# A nanobody against a putative pterin-4-alpha-carbinolamine dehydratase

A protein surface made largely of β-strands poses an awkward chemical problem. Nonpolar side chains lie beside charged ones, so a binder has to cover the former without stripping water from the latter and leaving them unpartnered. The target here, a putative pterin-4-alpha-carbinolamine dehydratase from Methanobacteriaceae, presented such a site, with valines and alanine among glutamates, arginine and lysine.

Target sequence (possibly one domain of the protein): MSLPQLLSQKEIEQNSSQLDNWSVLENRYLVSVFEFPDFVNALEFTVKVGLVAEEMQHHPEINLSWGKVALEITTDDMGGLTELDFLFALKVNKLFE

Starting nanobody (VHH): QVQLVESGGGLVQPGGSLRLSCAASGITISGNTMGWYRQAPGKQRELVARSGLSGSLYYADSVKGRFTISRDNDKSTVYLQMNSLKPEDTAVYYCNIVVFRFGPDPVNQSWGQGTQVTVSS

All structures and changes in binding described here were computed, and none was measured. Residues are numbered sequentially along each chain, with no antibody numbering scheme.

In the starting model, the binder's CDR2 lay against target Y29, E61, N63, A70, L71 and E72. Its CDR3 reached along target V31, V33, E35 and K68, and its framework met target E26 and R28. Each mutant carried one mutation and was compared with the parent, meaning the best design up to that point.

## CDR3 near target E35

The binder mutation F102→I, in CDR3, raised predicted affinity. Phenylalanine had rested against target E35, G67 and K68. Isoleucine kept E35 and K68 but left G67, and the backbone hydrogen bond from binder G103 to E35 disappeared. Lost contacts do not explain a gain, though a smaller aliphatic group may have fitted more easily against those charged side chains. This mutant became the parent.

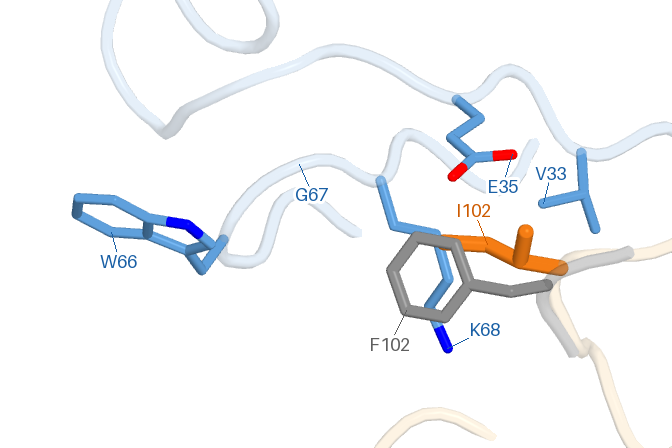
F102→I beside target E35, G67 and K68, with the old side chain in gray, the new one in orange and target residues in blue. The close-ups each come from a single predicted structure, whose polar contacts are dashed; the text follows the consensus of the predictions, so the two can differ.

## CDR2 and the target's strands

In CDR2, L53→Q underperformed in silico. Leucine had spread across target E61, N63, A70, L71 and E72. Glutamine made a backbone hydrogen bond to E61 but kept close packing only with N63, while binder T33 gained a hydrogen bond to E72. The new polar contacts apparently did not make up for the lost nonpolar cover, and leucine stayed.

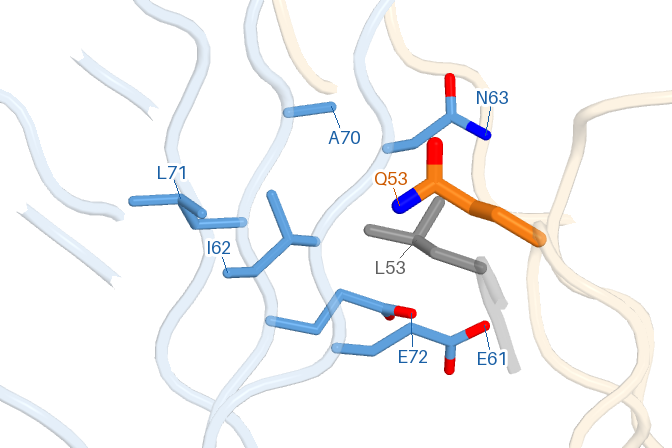
L53→Q among target E61, N63, A70, L71 and E72.

With L53→F, predicted affinity also fell. The ring touched everything leucine had touched and reached target I62 as well, so the contacts alone did not account for the drop. A plausible inference is that shape mattered along with hydrophobicity, and that a rigid ring fitted less comfortably than a branched chain.

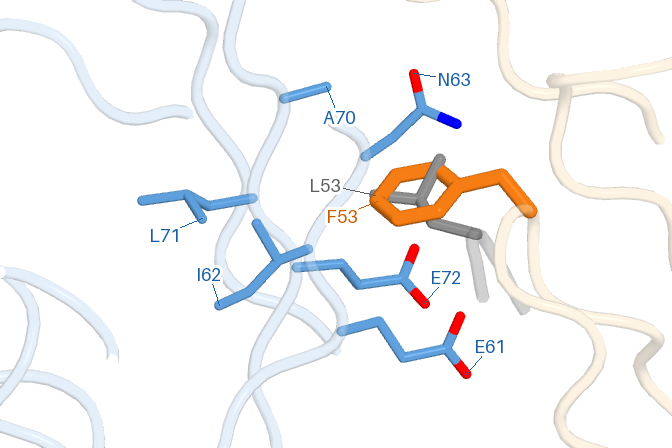
L53→F near target E61, I62, N63, A70, L71 and E72.

Y58→H, farther along CDR2, was predicted to be harmless, though it brought no gain. Tyrosine had formed a hydrogen bond with target R28, and histidine did the same. Either polar ring seemed adequate, and the parent kept tyrosine.

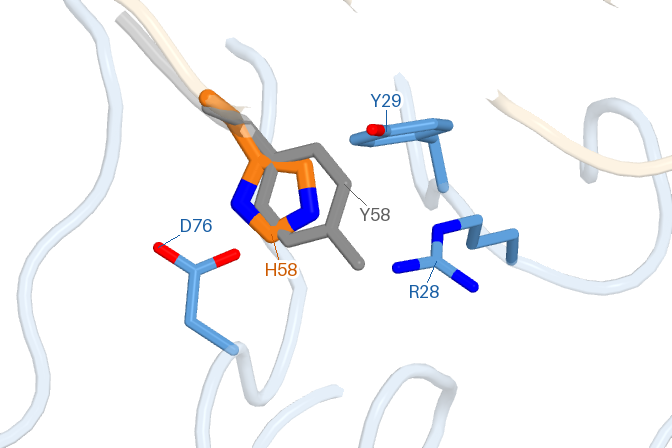
Y58→H near target R28, Y29 and D76.

The CDR2 mutation R50→W was predicted to destabilize the complex severely. Arginine had leaned against target Y29 and formed a salt bridge with target E72. The mutant could not be placed on the target reliably, so its contacts were unknown. Tryptophan removed the charge and added a broad double ring, which may have been unable to fit while offering E72 a partner.

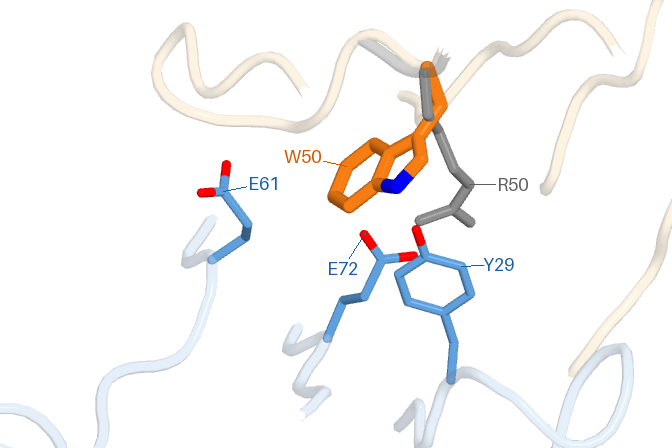
R50→W, laid onto the parent's pose, near target Y29, E61 and E72.

## CDR3 and CDR2 across the sheet

Back in CDR3, F100→L was expected to be a much weaker binder. Like phenylalanine, leucine contacted target V31, V33 and A70 and kept a backbone hydrogen bond to target K68. Binder V107 even gained contact with target S23. The list of partners therefore did not explain the loss. Perhaps a flat aromatic ring covered this nonpolar patch more completely than leucine could.

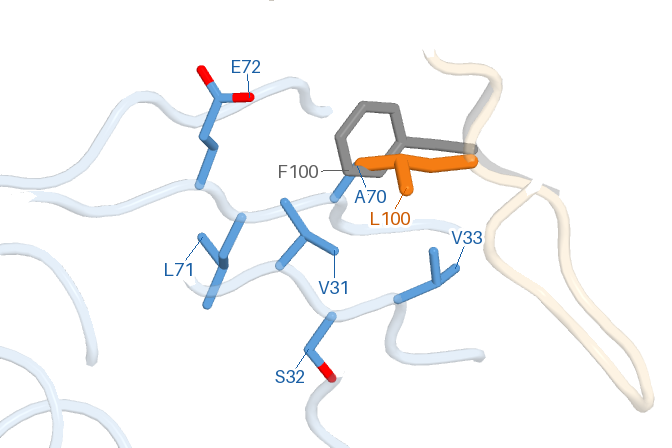
F100→L over target V31, V33 and A70.

Next door, V99→I left predicted affinity about where it was. Neither side chain made a lasting contact with the target, which fitted the indifference to an extra carbon. A hydrogen bond appeared between binder T33 and target E72 without any evident benefit, and valine was retained.

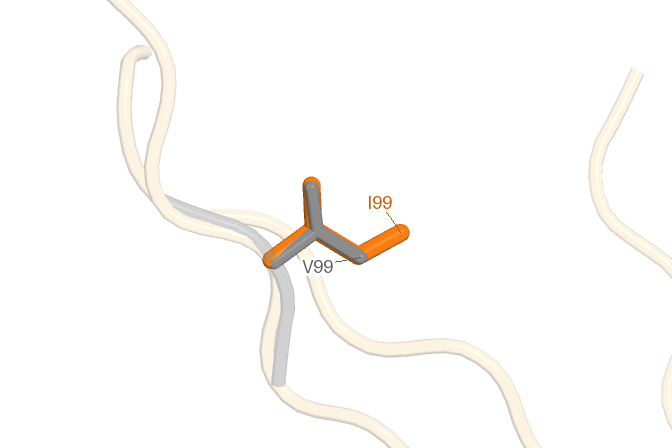
V99→I, with no target residue close enough to be drawn.

Y58→R in CDR2 was predicted to be harmful. Arginine gave up the hydrogen bond to target R28 and instead lay against target D76, forming a salt bridge. Elsewhere, binder L47 lost contact with R28, and binder Q109 lost its hydrogen bond to target E26. A positive charge so near R28 may have unsettled this side of the interface by more than the salt bridge repaid.

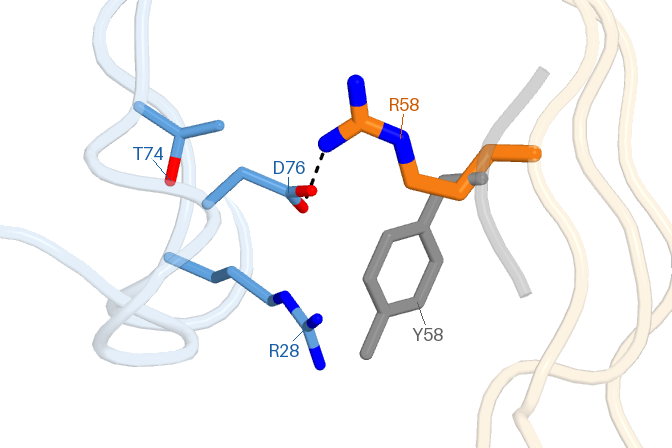
Y58→R near target R28, T74 and D76.

Predicted affinity fell sharply with F100→N in CDR3. Phenylalanine had covered target V31, V33 and A70, whereas the asparagine mutant yielded no trustworthy arrangement of the complex. A small polar amide would be a poor match for those hydrocarbon side chains, and its failure was consistent with the need for a large ring suggested by leucine.

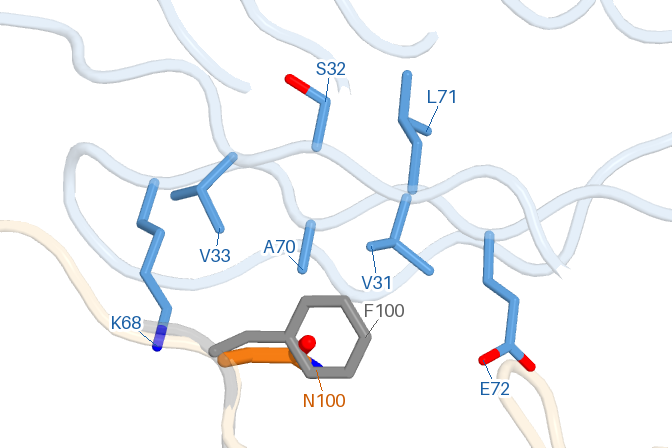
F100→N, superimposed on the parent's pose, near target V31, V33, K68 and A70.

L53→K in CDR2 underperformed badly in silico. Its position on the target was too uncertain for any contacts to be read. Lysine might look attractive between target E61 and E72, but leucine had also covered target A70 and L71. Placing a charge in that partly nonpolar space probably cost more than the nearby acids could return.

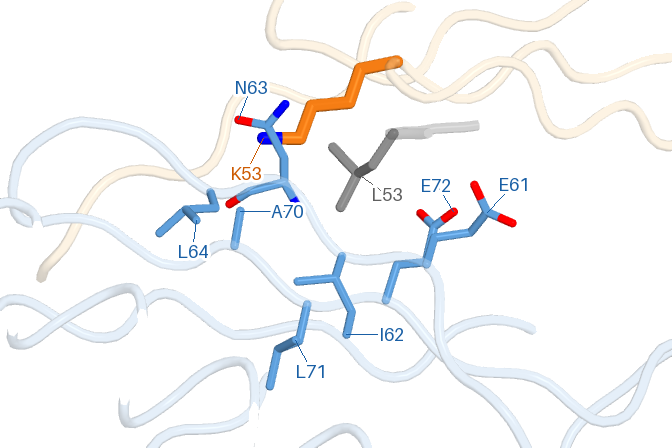
L53→K, laid onto the parent's pose, among target E61, N63, A70, L71 and E72.

## Binder positions 50 and 101

The R50→M mutant was expected to bind far more weakly, and no dependable model of its complex emerged. Methionine is long and flexible like arginine and could in principle lie against target Y29, but it has no good hydrogen-bond donor for target E72. Together with tryptophan, it suggested that nonpolar bulk could not replace a well-placed polar group here.

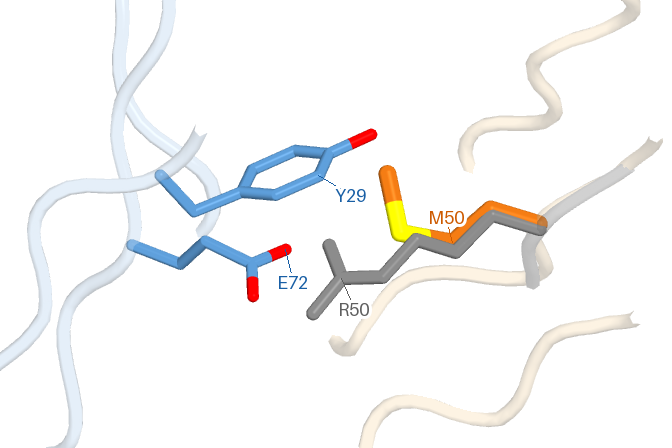
R50→M, superimposed on the parent's pose, beside target Y29 and E72.

In CDR3, R101→V lowered predicted affinity. Both arginine and valine only grazed target V33, so direct contacts offered little explanation. A β-branched, nonpolar residue may have been poorly suited to the loop at this point. Arginine stayed in the parent.

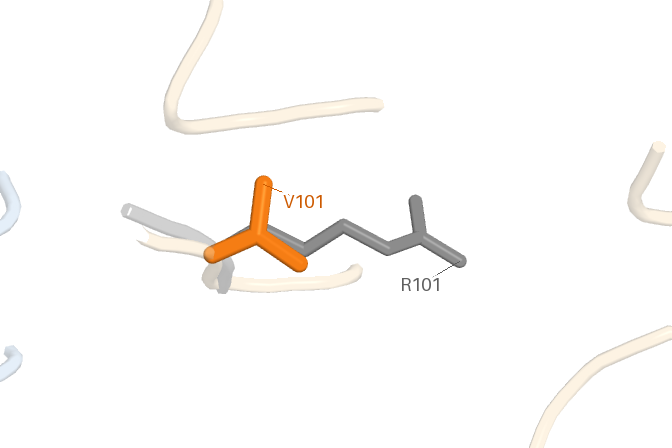
R101→V, with no target residue near enough to be shown.

R50→H was predicted to stabilize the complex. Histidine kept the contact with target Y29 and replaced the salt bridge to target E72 with a hydrogen bond, while also fitting closely against that glutamate. A full positive charge was evidently not required. The likely advantage was a compact polar group that could partner E72, which methionine lacked and the bulkier tryptophan may have been unable to position. The mutation was carried forward alongside I102.

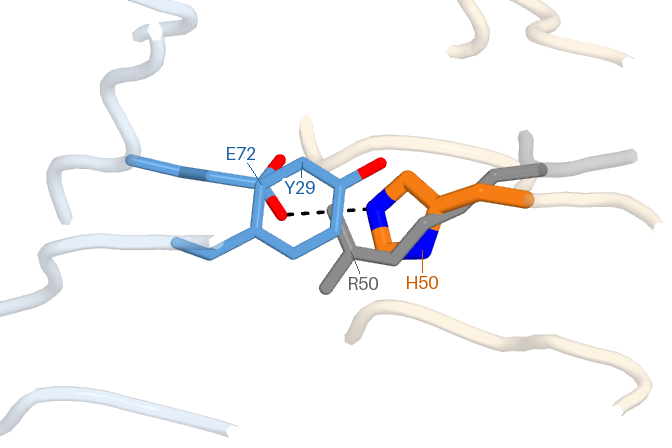
R50→H beside target Y29 and E72.

On that new parent, R101→Q was predicted to be helpful. Arginine had brushed target V33, and glutamine lightly touched both V33 and target K68. Such faint contacts could not settle the cause. Removing a positive charge near K68 may have helped, but valine had removed it too and lost ground, so remaining polar or unbranched may also have mattered. The parent now carried H50, Q101 and I102.

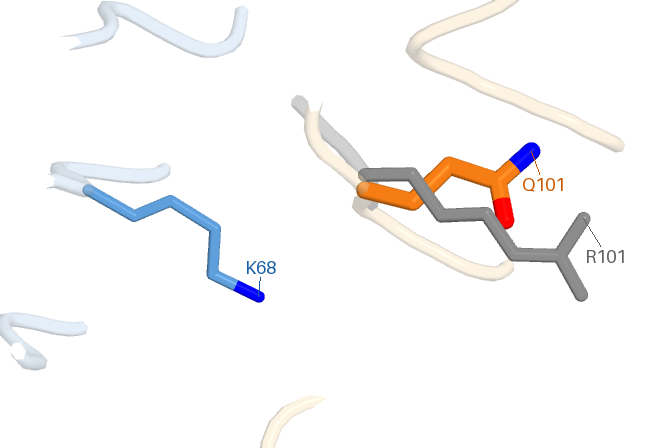
R101→Q near target K68.

## The nonpolar contacts and their neighbors

The CDR3 mutant F100→Y was expected to be a weaker binder. Tyrosine preserved the contacts with target V31, V33 and A70 and the backbone hydrogen bond to target K68. Binder Y58 gained a hydrogen bond to target R28, but binder L53 lost the backbone hydrogen bond that it made to target E72 in this parent. The added hydroxyl may have disturbed the neighboring fit. The penalty was milder than those of leucine and asparagine in the earlier parent, consistent with a preference for an aromatic ring.

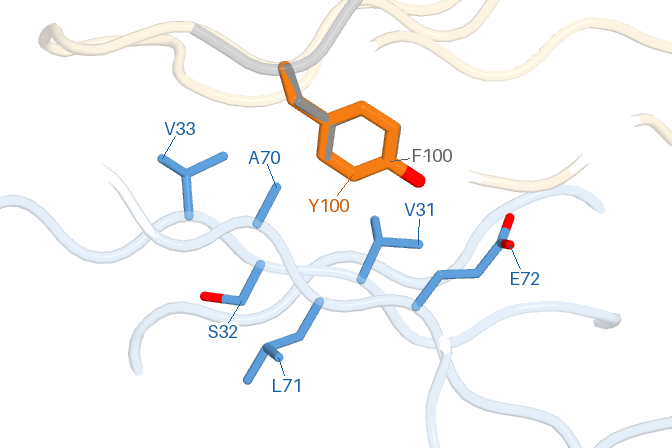
F100→Y near target V31, V33, A70 and E72.

Shortening the side chain with I102→V made no appreciable difference to predicted affinity. Valine met target E35 and K68 just as isoleucine had. A modest branched aliphatic group seemed sufficient at this CDR3 position, and isoleucine was kept.

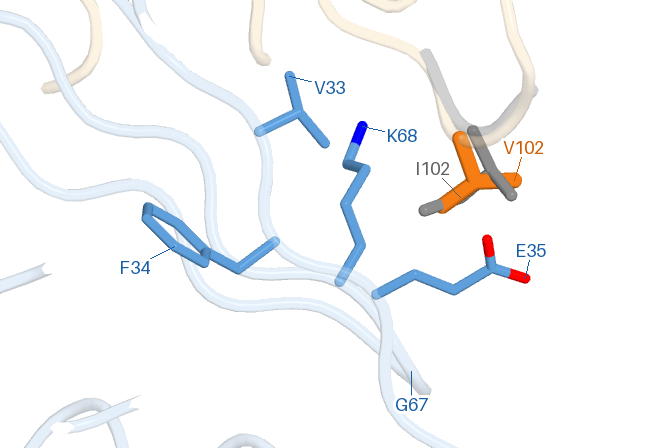
I102→V near target V33, E35, G67 and K68.

Y58→H, repeated in this parent, again performed about equally in silico. Here tyrosine lay against target R28, while histidine formed hydrogen bonds with both R28 and target D76. These brought no net gain, possibly because they only replaced bonds to water. Tyrosine remained.

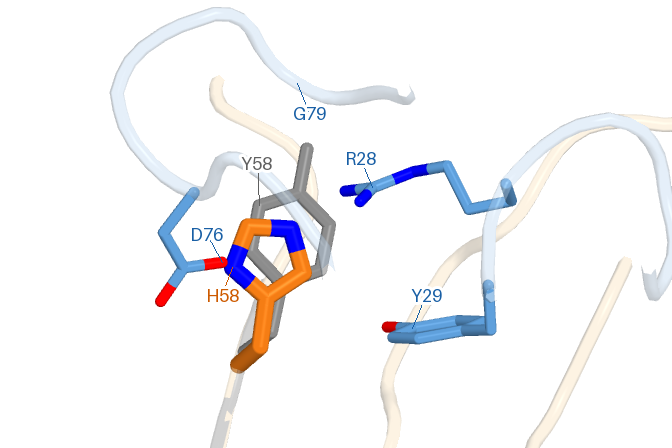
Y58→H near target R28, Y29, D76 and G79.

L53→F in this background was predicted to be very harmful. Leucine had contacted target E61, N63, A70, L71 and E72, with a backbone hydrogen bond to E72, whereas the mutant could not be docked with any certainty. The direction matched the earlier phenylalanine result, but the penalty was larger. The local fit may have become less forgiving, though no single mutation in the parent could be held responsible.

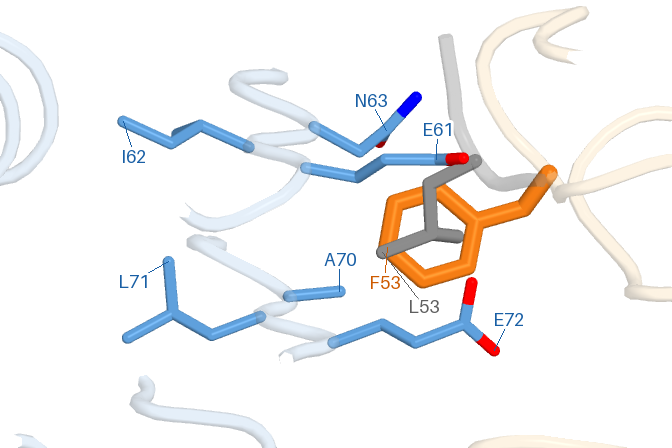
L53→F, laid onto the parent's pose, among target E61, I62, N63, A70, L71 and E72.

With the reversion H50→R, predicted affinity fell. Arginine kept contact with target Y29 and restored the salt bridge to target E72, but gave up histidine's close packing against it. Binder L53 lost its backbone hydrogen bond to E72, while binder Y58 gained a hydrogen bond to target R28. Histidine was thus favored in both backgrounds, perhaps because it let CDR2 settle more closely around E72.

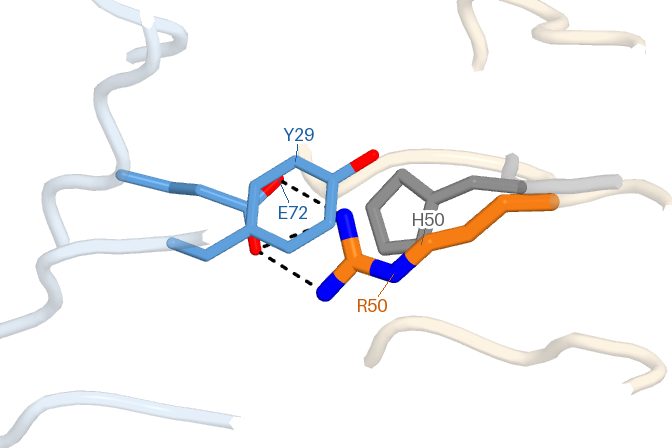
H50→R beside target Y29 and E72.

## The whole interface

The best design overall carried F102→I, R50→H and R101→Q. It was expected to be a much stronger binder than the starting nanobody, and its interface was modelled with confidence.

Final sequence: QVQLVESGGGLVQPGGSLRLSCAASGITISGNTMGWYRQAPGKQRELVAHSGLSGSLYYADSVKGRFTISRDNDKSTVYLQMNSLKPEDTAVYYCNIVVFQIGPDPVNQSWGQGTQVTVSS

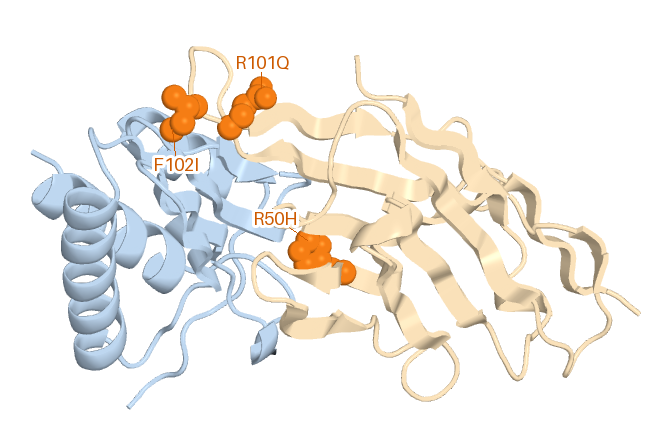
The final complex, with the target in pale blue, the binder in pale orange and the side chains that differ from the start as orange spheres.

The predictions favored a binder anchored at positions 50, 53 and 100. Position 50 needed a polar partner for target E72 that could also rest against target Y29, with histidine preferred to arginine. Position 53 called for leucine across target E61, N63, A70, L71 and E72. Position 100 called for phenylalanine over target V31, V33 and A70.

Around these anchors, the predictions favored isoleucine or valine at binder position 102, glutamine at 101, and tyrosine or histidine at 58, while 99 accepted valine or isoleucine. The final model also had binder S54 and S56 hydrogen-bonding to target E61, and binder Y37, R45, Q109 and W111 gathered around target E26. Binder L47, V98, P106 and V107 supplied nonpolar contacts. None of these supporting residues was mutated, so their importance remained untested.

The changes to avoid, by these predictions, were tryptophan or methionine at 50, a polar, charged or aromatic side chain at 53, and a smaller or more polar one at 100. Arginine at 58 and valine at 101 were also disfavored. Above all, the predictions favored side chains of suitable shape and polarity, and an added hydrogen bond or salt bridge was no guarantee of improvement.